# Nanobody mutations against a DUF4180 domain-containing protein from Spirochaetia

Target sequence: MRFEIIERQGMSIARVKSHHVLIRDVDTALDLMADAYYQAKTRRLILDADAFDPRFFDLSTRLAGDILQKFVTYSVKLAIVGSFSQVTSKSLRDFIRESNQGTDIFFCNSDDEAVQRLAM

Starting nanobody, numbered sequentially along the chain: QVQLQESGGGLVQAGGSLRLSCAASGSISSIAFMGWYRQAPGKEREFVAAINSRGGTVYADSVKGRFTISRDNAKNTVYLQMNSLKPEDTAVYYCAVLGFLFGGPGYWGQGTQVTVSS

In silico complex, binder last:
Amino acid sequence: MRFEIIERQGMSIARVKSHHVLIRDVDTALDLMADAYYQAKTRRLILDADAFDPRFFDLSTRLAGDILQKFVTYSVKLAIVGSFSQVTSKSLRDFIRESNQGTDIFFCNSDDEAVQRLAM
Amino acid sequence: QVQLQESGGGLVQAGGSLRLSCAASGSISSIAFMGWYRQAPGKEREFVAAINSRGGTVYADSVKGRFTISRDNAKNTVYLQMNSLKPEDTAVYYCAVLGFLFGGPGYWGQGTQVTVSS
Repeated sequence: MRFEIIERQGMSIARVKSHHVLIRDVDTALDLMADAYYQAKTRRLILDADAFDPRFFDLSTRLAGDILQKFVTYSVKLAIVGSFSQVTSKSLRDFIRESNQGTDIFFCNSDDEAVQRLAM
Repeated sequence: QVQLQESGGGLVQAGGSLRLSCAASGSISSIAFMGWYRQAPGKEREFVAAINSRGGTVYADSVKGRFTISRDNAKNTVYLQMNSLKPEDTAVYYCAVLGFLFGGPGYWGQGTQVTVSS
């Protein structure tokens, strides 16, 4: 796992690079947030959608709710990058739309969008 | 539009090994994960393992260290190597395509029976 540091408008953003699934549960999410703070000195993260356990996107597991609440609780802003415009599940599309209207958790179709949302 | 065909199930003694295969046909776009679920009689279908197109893996705690998932992208095929099998591993094993596009599992195979005798 590596952090690529992006500086934008006076803010440091960590783009997380890994071949491994990084977020499987609350504990692994907390570990990643701590690693980003210790190693990259930031609370602004970009993750690929496939760095998550795929059950995260099944809202009936409640995994997304449990994990994303910890990001909010610890004031870590997160952008998740994937082809979210192609999502077919109505409940997931509604969840994404509501999340993107907030200030903390963003589902983005590109790295450029993720950086822009996090640098606000 | 995706069809999944499992193979490799059978009867094996406890402590033995089996290797399951799942060949995918049809269009699998940038779907990140293929994987395995299993269902024992009278139980709900449960997650076993999944692998994304970059080789990232996730395992259920009950199989970690005993099962290994792997992927041959050229053949659109995933494999589940099952070692140190226990009677509680007895189930129908289903291949699945899963990820954010569907908000969960989107496609299922017909299943292959694995029976572990003591």

All structures here are computer models, and the binding effects are predicted from those interfaces rather than measured.

## Variant 1: A32R and G104N

With A32R in CDR1 and G104N in CDR3, the predicted effect is strongly negative. In the parent, here the starting nanobody, A32 makes no lasting contact and G104 only grazes target F57 and D58. Both mutations add bulk, which may crowd the loops, but the variant has no reliable modelled pose to show this. The parent is kept.

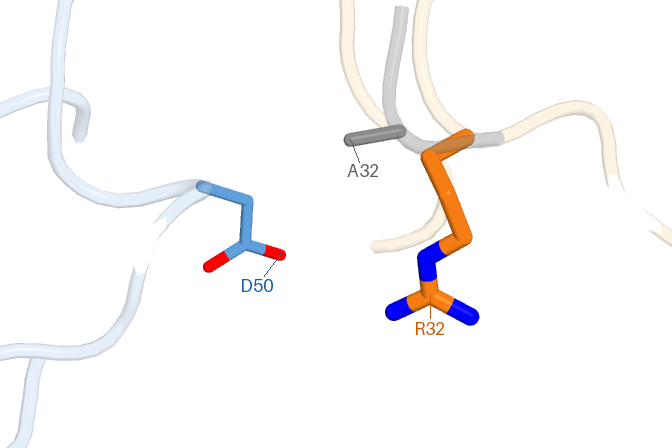
A32R superimposed on the parent's pose near target D50, with the old side chain in gray, the new one in orange and target residues in blue. These views use one predicted model apiece and draw its polar contacts as dashes; the text counts only contacts that most of the models share.

## Variant 2: F33E, G56R and V58I

Combining F33E in CDR1 with G56R and V58I in CDR2 makes the modelled interaction weaker. The parent's F33 rests against target V21, D50 and P54, its G56 skims the target's H19–V21 loop, and its V58 lies on target R24 and D53. Glutamate would replace a ring with a negative charge beside target D50, a plausible liability. The variant's placement is uncertain, however, and no mutation can be singled out. None is retained.

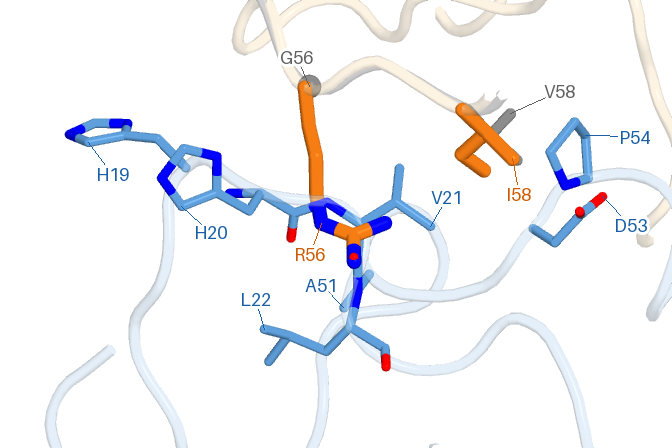
V58I and G56R superimposed on the parent's pose, with target H19–L22, D53 and P54.

## Variant 3: F33R and F100I

F33R together with F100I in CDR3 has a large negative predicted effect. The parent's F100 sits in a largely nonpolar patch formed by target A49, F57, G82, S83 and F84. Isoleucine is shorter and may cover it less well, while arginine at 33 would suit target D50 but hardly V21 or P54. No dependable pose emerges to test either idea, and the parent stays.

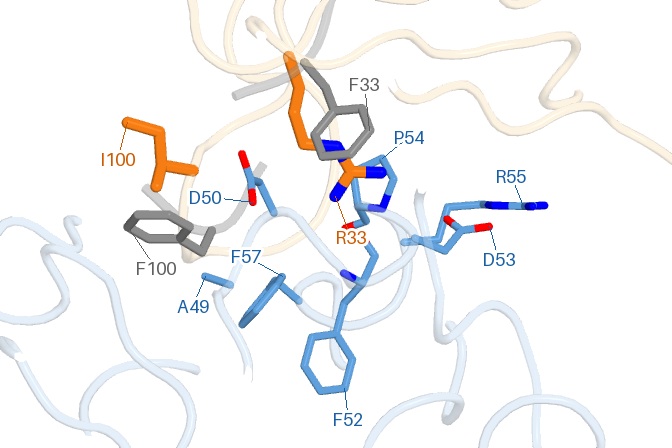
F100I and F33R superimposed on the parent's pose, with target A49, D50, P54 and F57 among the residues drawn.

## Variant 4: R54N and F100T

The modelled interaction gets much weaker with R54N in CDR2 and F100T. In the parent, R54 forms a salt bridge with target D50, which neutral asparagine cannot reproduce. Threonine also offers far less surface than F100 to the patch around target F57 and F84. Either loss could matter, but the new contacts cannot be modelled with confidence. Both mutations are dropped.

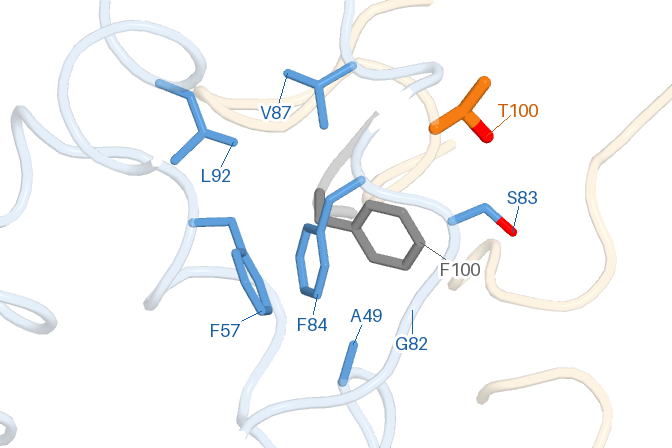
F100T superimposed on the parent's pose, with target A49, F57, G82–F84, V87 and L92.

## Variant 5: G104N

On its own, G104N has a strongly negative predicted effect. The glycine's faint contact with target F57 and D58 does not explain this, and the variant has no settled pose. CDR3 may need glycine's backbone freedom here, or may lack room for a side chain. This mutation could account for the result of variant 1, leaving the effect of A32R unknown. G104 is kept.

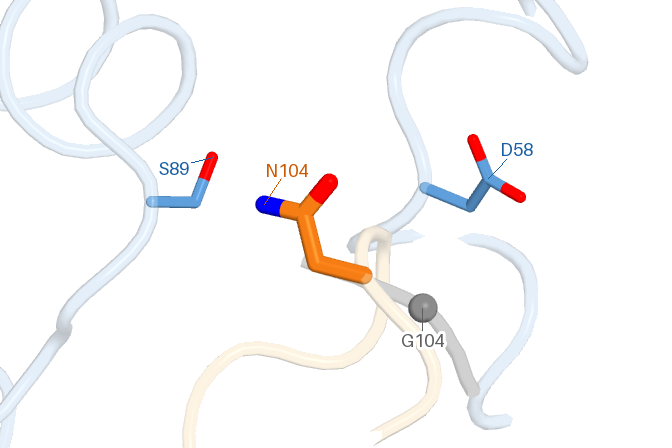
G104N superimposed on the parent's pose near target D58 and S89.

## Variant 6: F33W, L101I and F102R

Introducing F33W with the CDR3 mutations L101I and F102R greatly weakens the modelled interaction. The parent's L101 leans on target Q86 and hydrogen-bonds through its backbone to target T88, while F102 only brushes target T88 and S89. Branching at 101 or a charge at 102 could unsettle this stretch, and tryptophan may be too large at 33. Without a trustworthy pose the cause remains open, and the parent is unchanged.

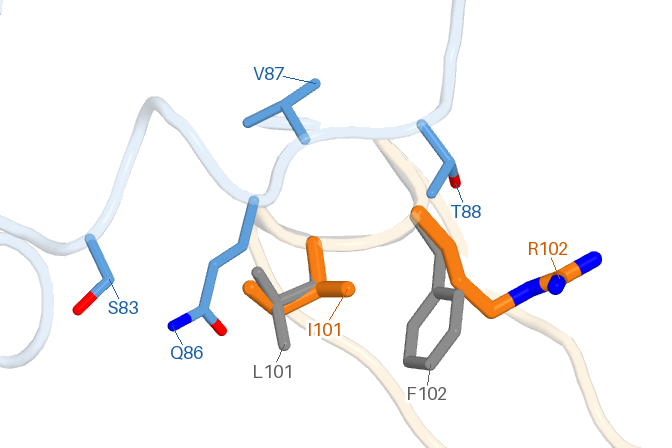
L101I and F102R beside target S83, Q86, V87 and T88.

## Variant 7: G55F, G56D and G103N

For G55F and G56D in CDR2 plus G103N in CDR3, the predicted effect is negative and large. In the parent, G55 and G56 lie at the edge of the target's H19 loop, and G103 passes lightly over target F57, D58, L59, S89 and L92. Glycines can allow tight turns and close approach, so adding side chains may distort either loop. No clear binding mode is found, and the glycines remain.

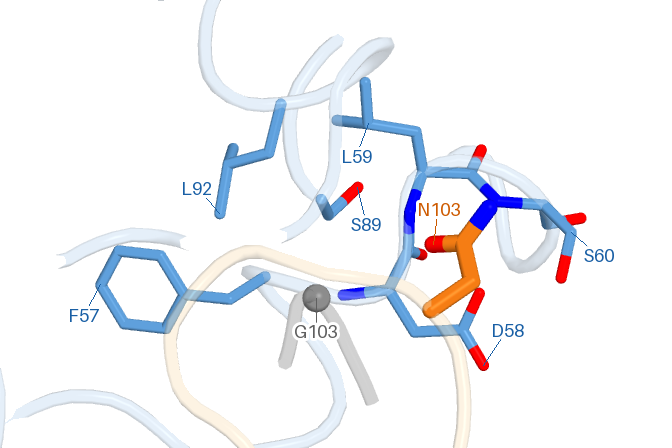
G103N superimposed on the parent's pose, with target F57–S60, S89 and L92.

## Variant 8: F33W, L98K and G103V

F33W, L98K and G103V together leave the modelled interaction much weaker. The parent's L98, in CDR3, joins F33 in covering target P54, whose nonpolar ring offers nothing to lysine's charge. Valine would also restrict the backbone at 103. These are only possible causes, since the variant cannot be placed reliably. The parent is retained.

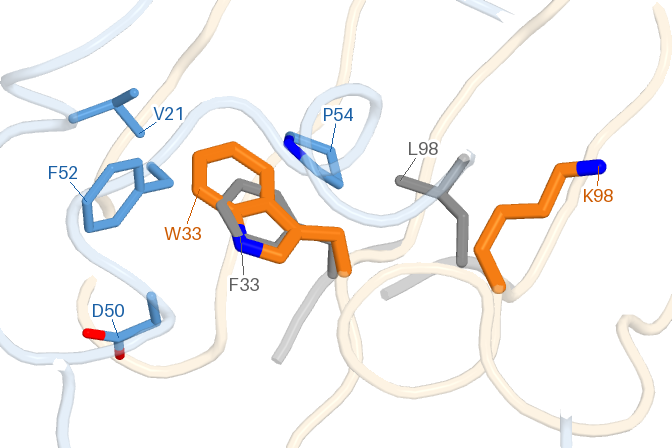
F33W and L98K superimposed on the parent's pose, with target V21, D50, F52 and P54.

## Variant 9: G56T and L98F

Pairing G56T with L98F gives a strongly negative predicted effect. Threonine adds a branched side chain where the parent's glycine passes the target's H19–V21 loop. Phenylalanine keeps position 98 nonpolar but may fit less well than leucine against target P54. The pose is too uncertain to separate these possibilities, and neither mutation is kept.

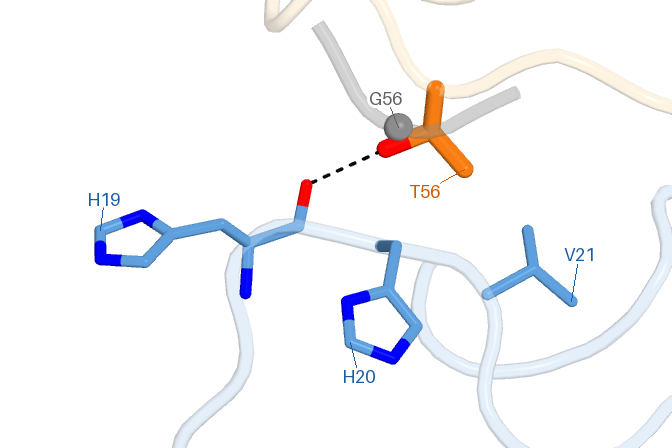
G56T beside target H19, H20 and V21.

## Variant 10: S53R, L98I and F100Y

With S53R in CDR2, L98I and F100Y, the modelled interaction gets stronger. Position 53 has no persistent target contact as either serine or arginine, and I98 rests on target P54 as leucine did. Y100 keeps the ring's contacts with target A49, F57, G82, S83 and F84 and adds a hydrogen bond to the backbone of target S83. That bond is a plausible source of the gain, although this variant alone cannot assign credit. All three mutations pass into the new parent.

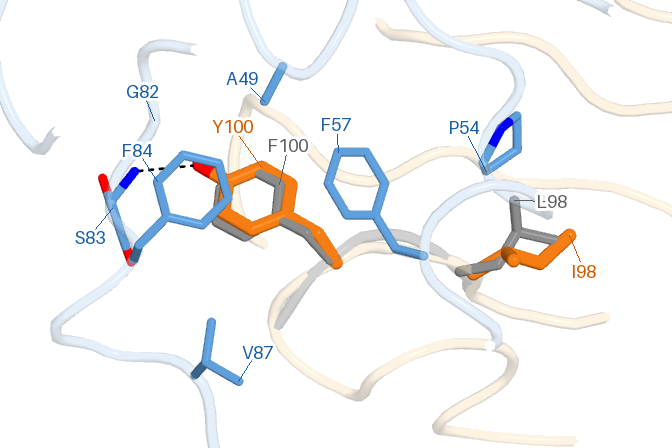
F100Y and L98I with target A49, P54, F57, G82–F84 and V87.

## Variant 11: F33W, Y100L and L101I

The predicted effect of F33W, Y100L and L101I is strongly negative. W33 still meets target V21 and P54 but loses D50. L100 reaches target V87, yet gives up target A49 and the hydrogen bond to S83. I101 preserves the backbone bonds to target T88 but no longer lies against Q86. Binder V58 gains a contact with target P54, which appears insufficient to offset these losses. The parent stands.

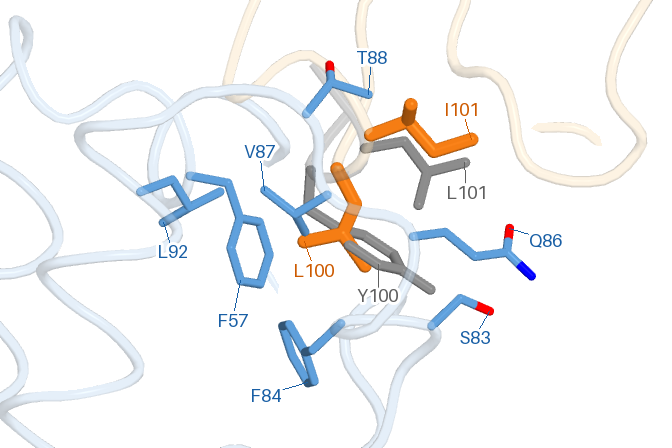
Y100L and L101I with target F57, S83, F84, Q86–T88 and L92.

## Variant 12: T57I

The single CDR2 mutation T57I has a positive predicted effect. Threonine and isoleucine both make only marginal contact with target V21, so the contacts do not explain the gain. Replacing a hydroxyl with a nonpolar group might improve packing within the nanobody. This variant becomes the parent.

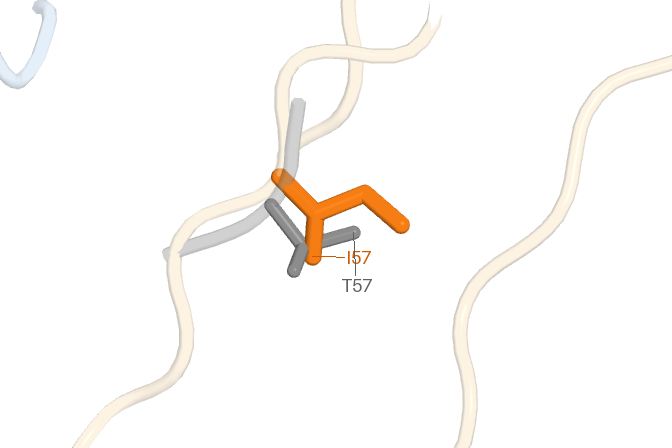
T57I, with no target residue close enough to be drawn.

## Variant 13: G55S and L101R

G55S combined with L101R weakens the modelled interaction. S55 loses the glycine's slight contact with target H19. R101 keeps both the packing on target Q86 and the backbone bonds to T88, so little changes visibly. The cost may come from a less flexible CDR2 turn or from the added charge, and the two cannot be distinguished here. Neither mutation is carried forward.

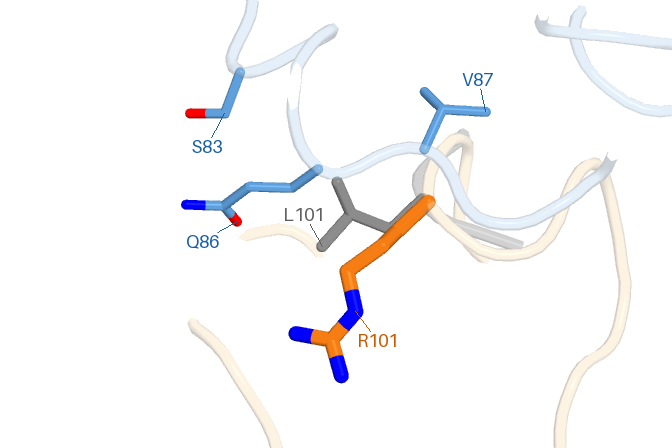
L101R beside target S83, Q86 and V87.

## Variant 14: Y100F

Reverting position 100 with Y100F has a large negative predicted effect. Phenylalanine covers the same target residues as tyrosine but loses the hydrogen bond to the backbone of target S83. Elsewhere, binder N52 gains a hydrogen bond to the backbone of target D50, and binder R54 a salt bridge with target D48, without rescuing the variant. Since only the hydroxyl is removed, the result suggests that its bond is important and contributed to the gain in variant 10. Y100 stays.

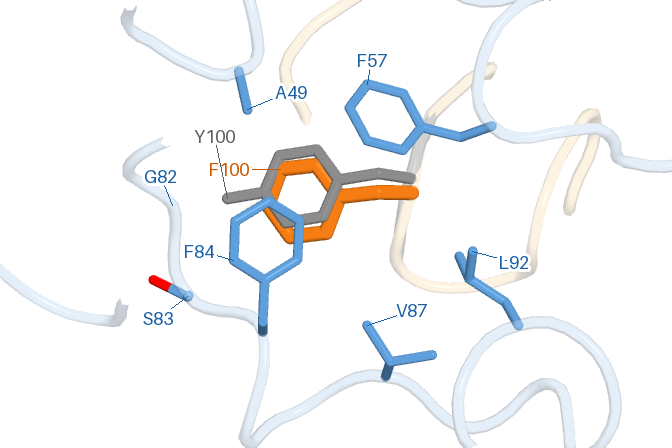
Y100F with target A49, F57, G82–F84, V87 and L92.

## Variant 15: I98L and Y100F

When I98L accompanies Y100F, the modelled interaction is again much weaker than the parent's. The parent has I98 on target P54 and Y100 bonded to target S83, whereas the variant has no well-defined pose. Losing the hydroxyl could suffice, as in variant 14, so this says little about leucine versus isoleucine at 98. The parent keeps I98 and Y100.

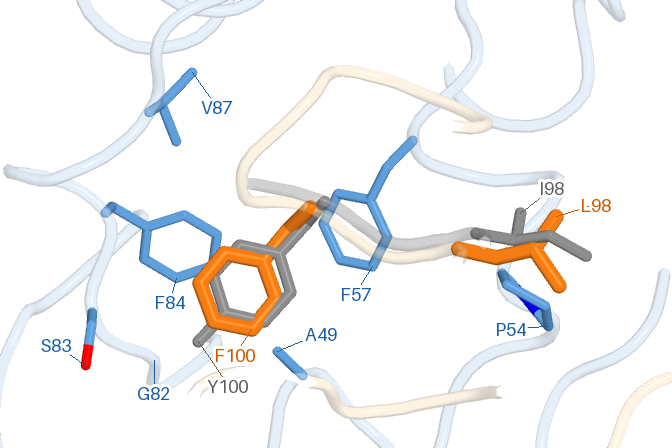
Y100F and I98L with target A49, P54, F57, G82–F84 and V87.

## Variant 16: A32G and N52H

A32G in CDR1 and N52H in CDR2 make the modelled interaction stronger. Position 32 makes no steady contact before or after. N52, which bonded to the backbone of target D50 in the starting design, only grazes D50 in this parent, whereas H52 packs against it and forms a hydrogen bond. Histidine offers both a flat ring and a donor suited to an acidic partner, which may explain the gain, though a contribution from G32 cannot be excluded. Both mutations are kept.

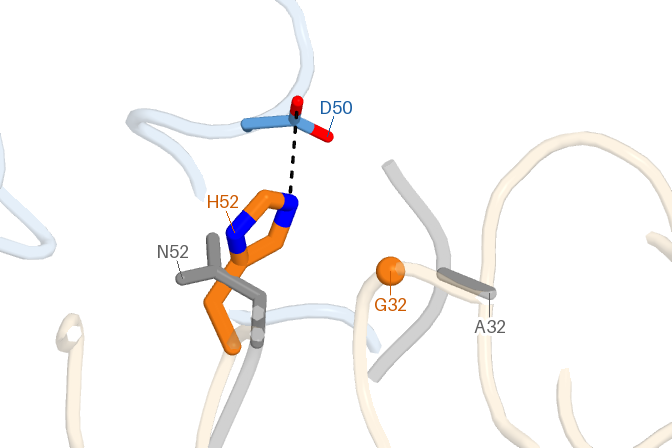
N52H and A32G near target D50.

## The resulting design

Variant 16 is the best design overall, carrying A32G, N52H, S53R, T57I, L98I and F100Y. Its predicted interaction is much stronger than that of the starting nanobody, and its interface is modelled with confidence.

Final sequence: QVQLQESGGGLVQAGGSLRLSCAASGSISSIGFMGWYRQAPGKEREFVAAIHRRGGIVYADSVKGRFTISRDNAKNTVYLQMNSLKPEDTAVYYCAVIGYLFGGPGYWGQGTQVTVSS

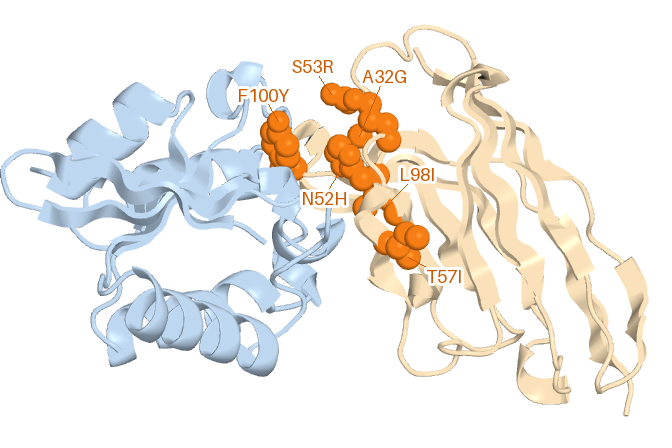
The whole final complex, with the target in pale blue, the nanobody in pale orange and side chains that differ from the start as orange spheres.

## What the predictions favor against this target

The clearest predicted preference is for tyrosine at binder position 100, with its ring on the patch around target F57 and F84 and its hydroxyl bonded to the backbone of target S83. Beside it, binder L101 packs on target Q86 and pairs its backbone with target T88.

Target D50 is best served in these models by a hydrogen-bond donor and a positive charge, supplied by binder H52 and R54. Nonpolar side chains carry the neighboring surface: binder F33 on target V21 and P54, I98 on P54, V58 on V21 and D53, and framework F47 on R55. Isoleucine is favored over threonine at binder position 57, for reasons the contacts do not reveal. Framework K64 lies near target R24, a possible repulsion that remains untested.

The predictions argue most directly against removing the hydroxyl of binder Y100 or placing asparagine at G104. They also favor keeping binder F33, L101 and the glycines at 55, 56 and 103, with G56 forming a backbone hydrogen bond to target H19 in the final model. Every variant altering these residues is predicted to bind more weakly, but each carries other mutations too, so their individual importance is less certain.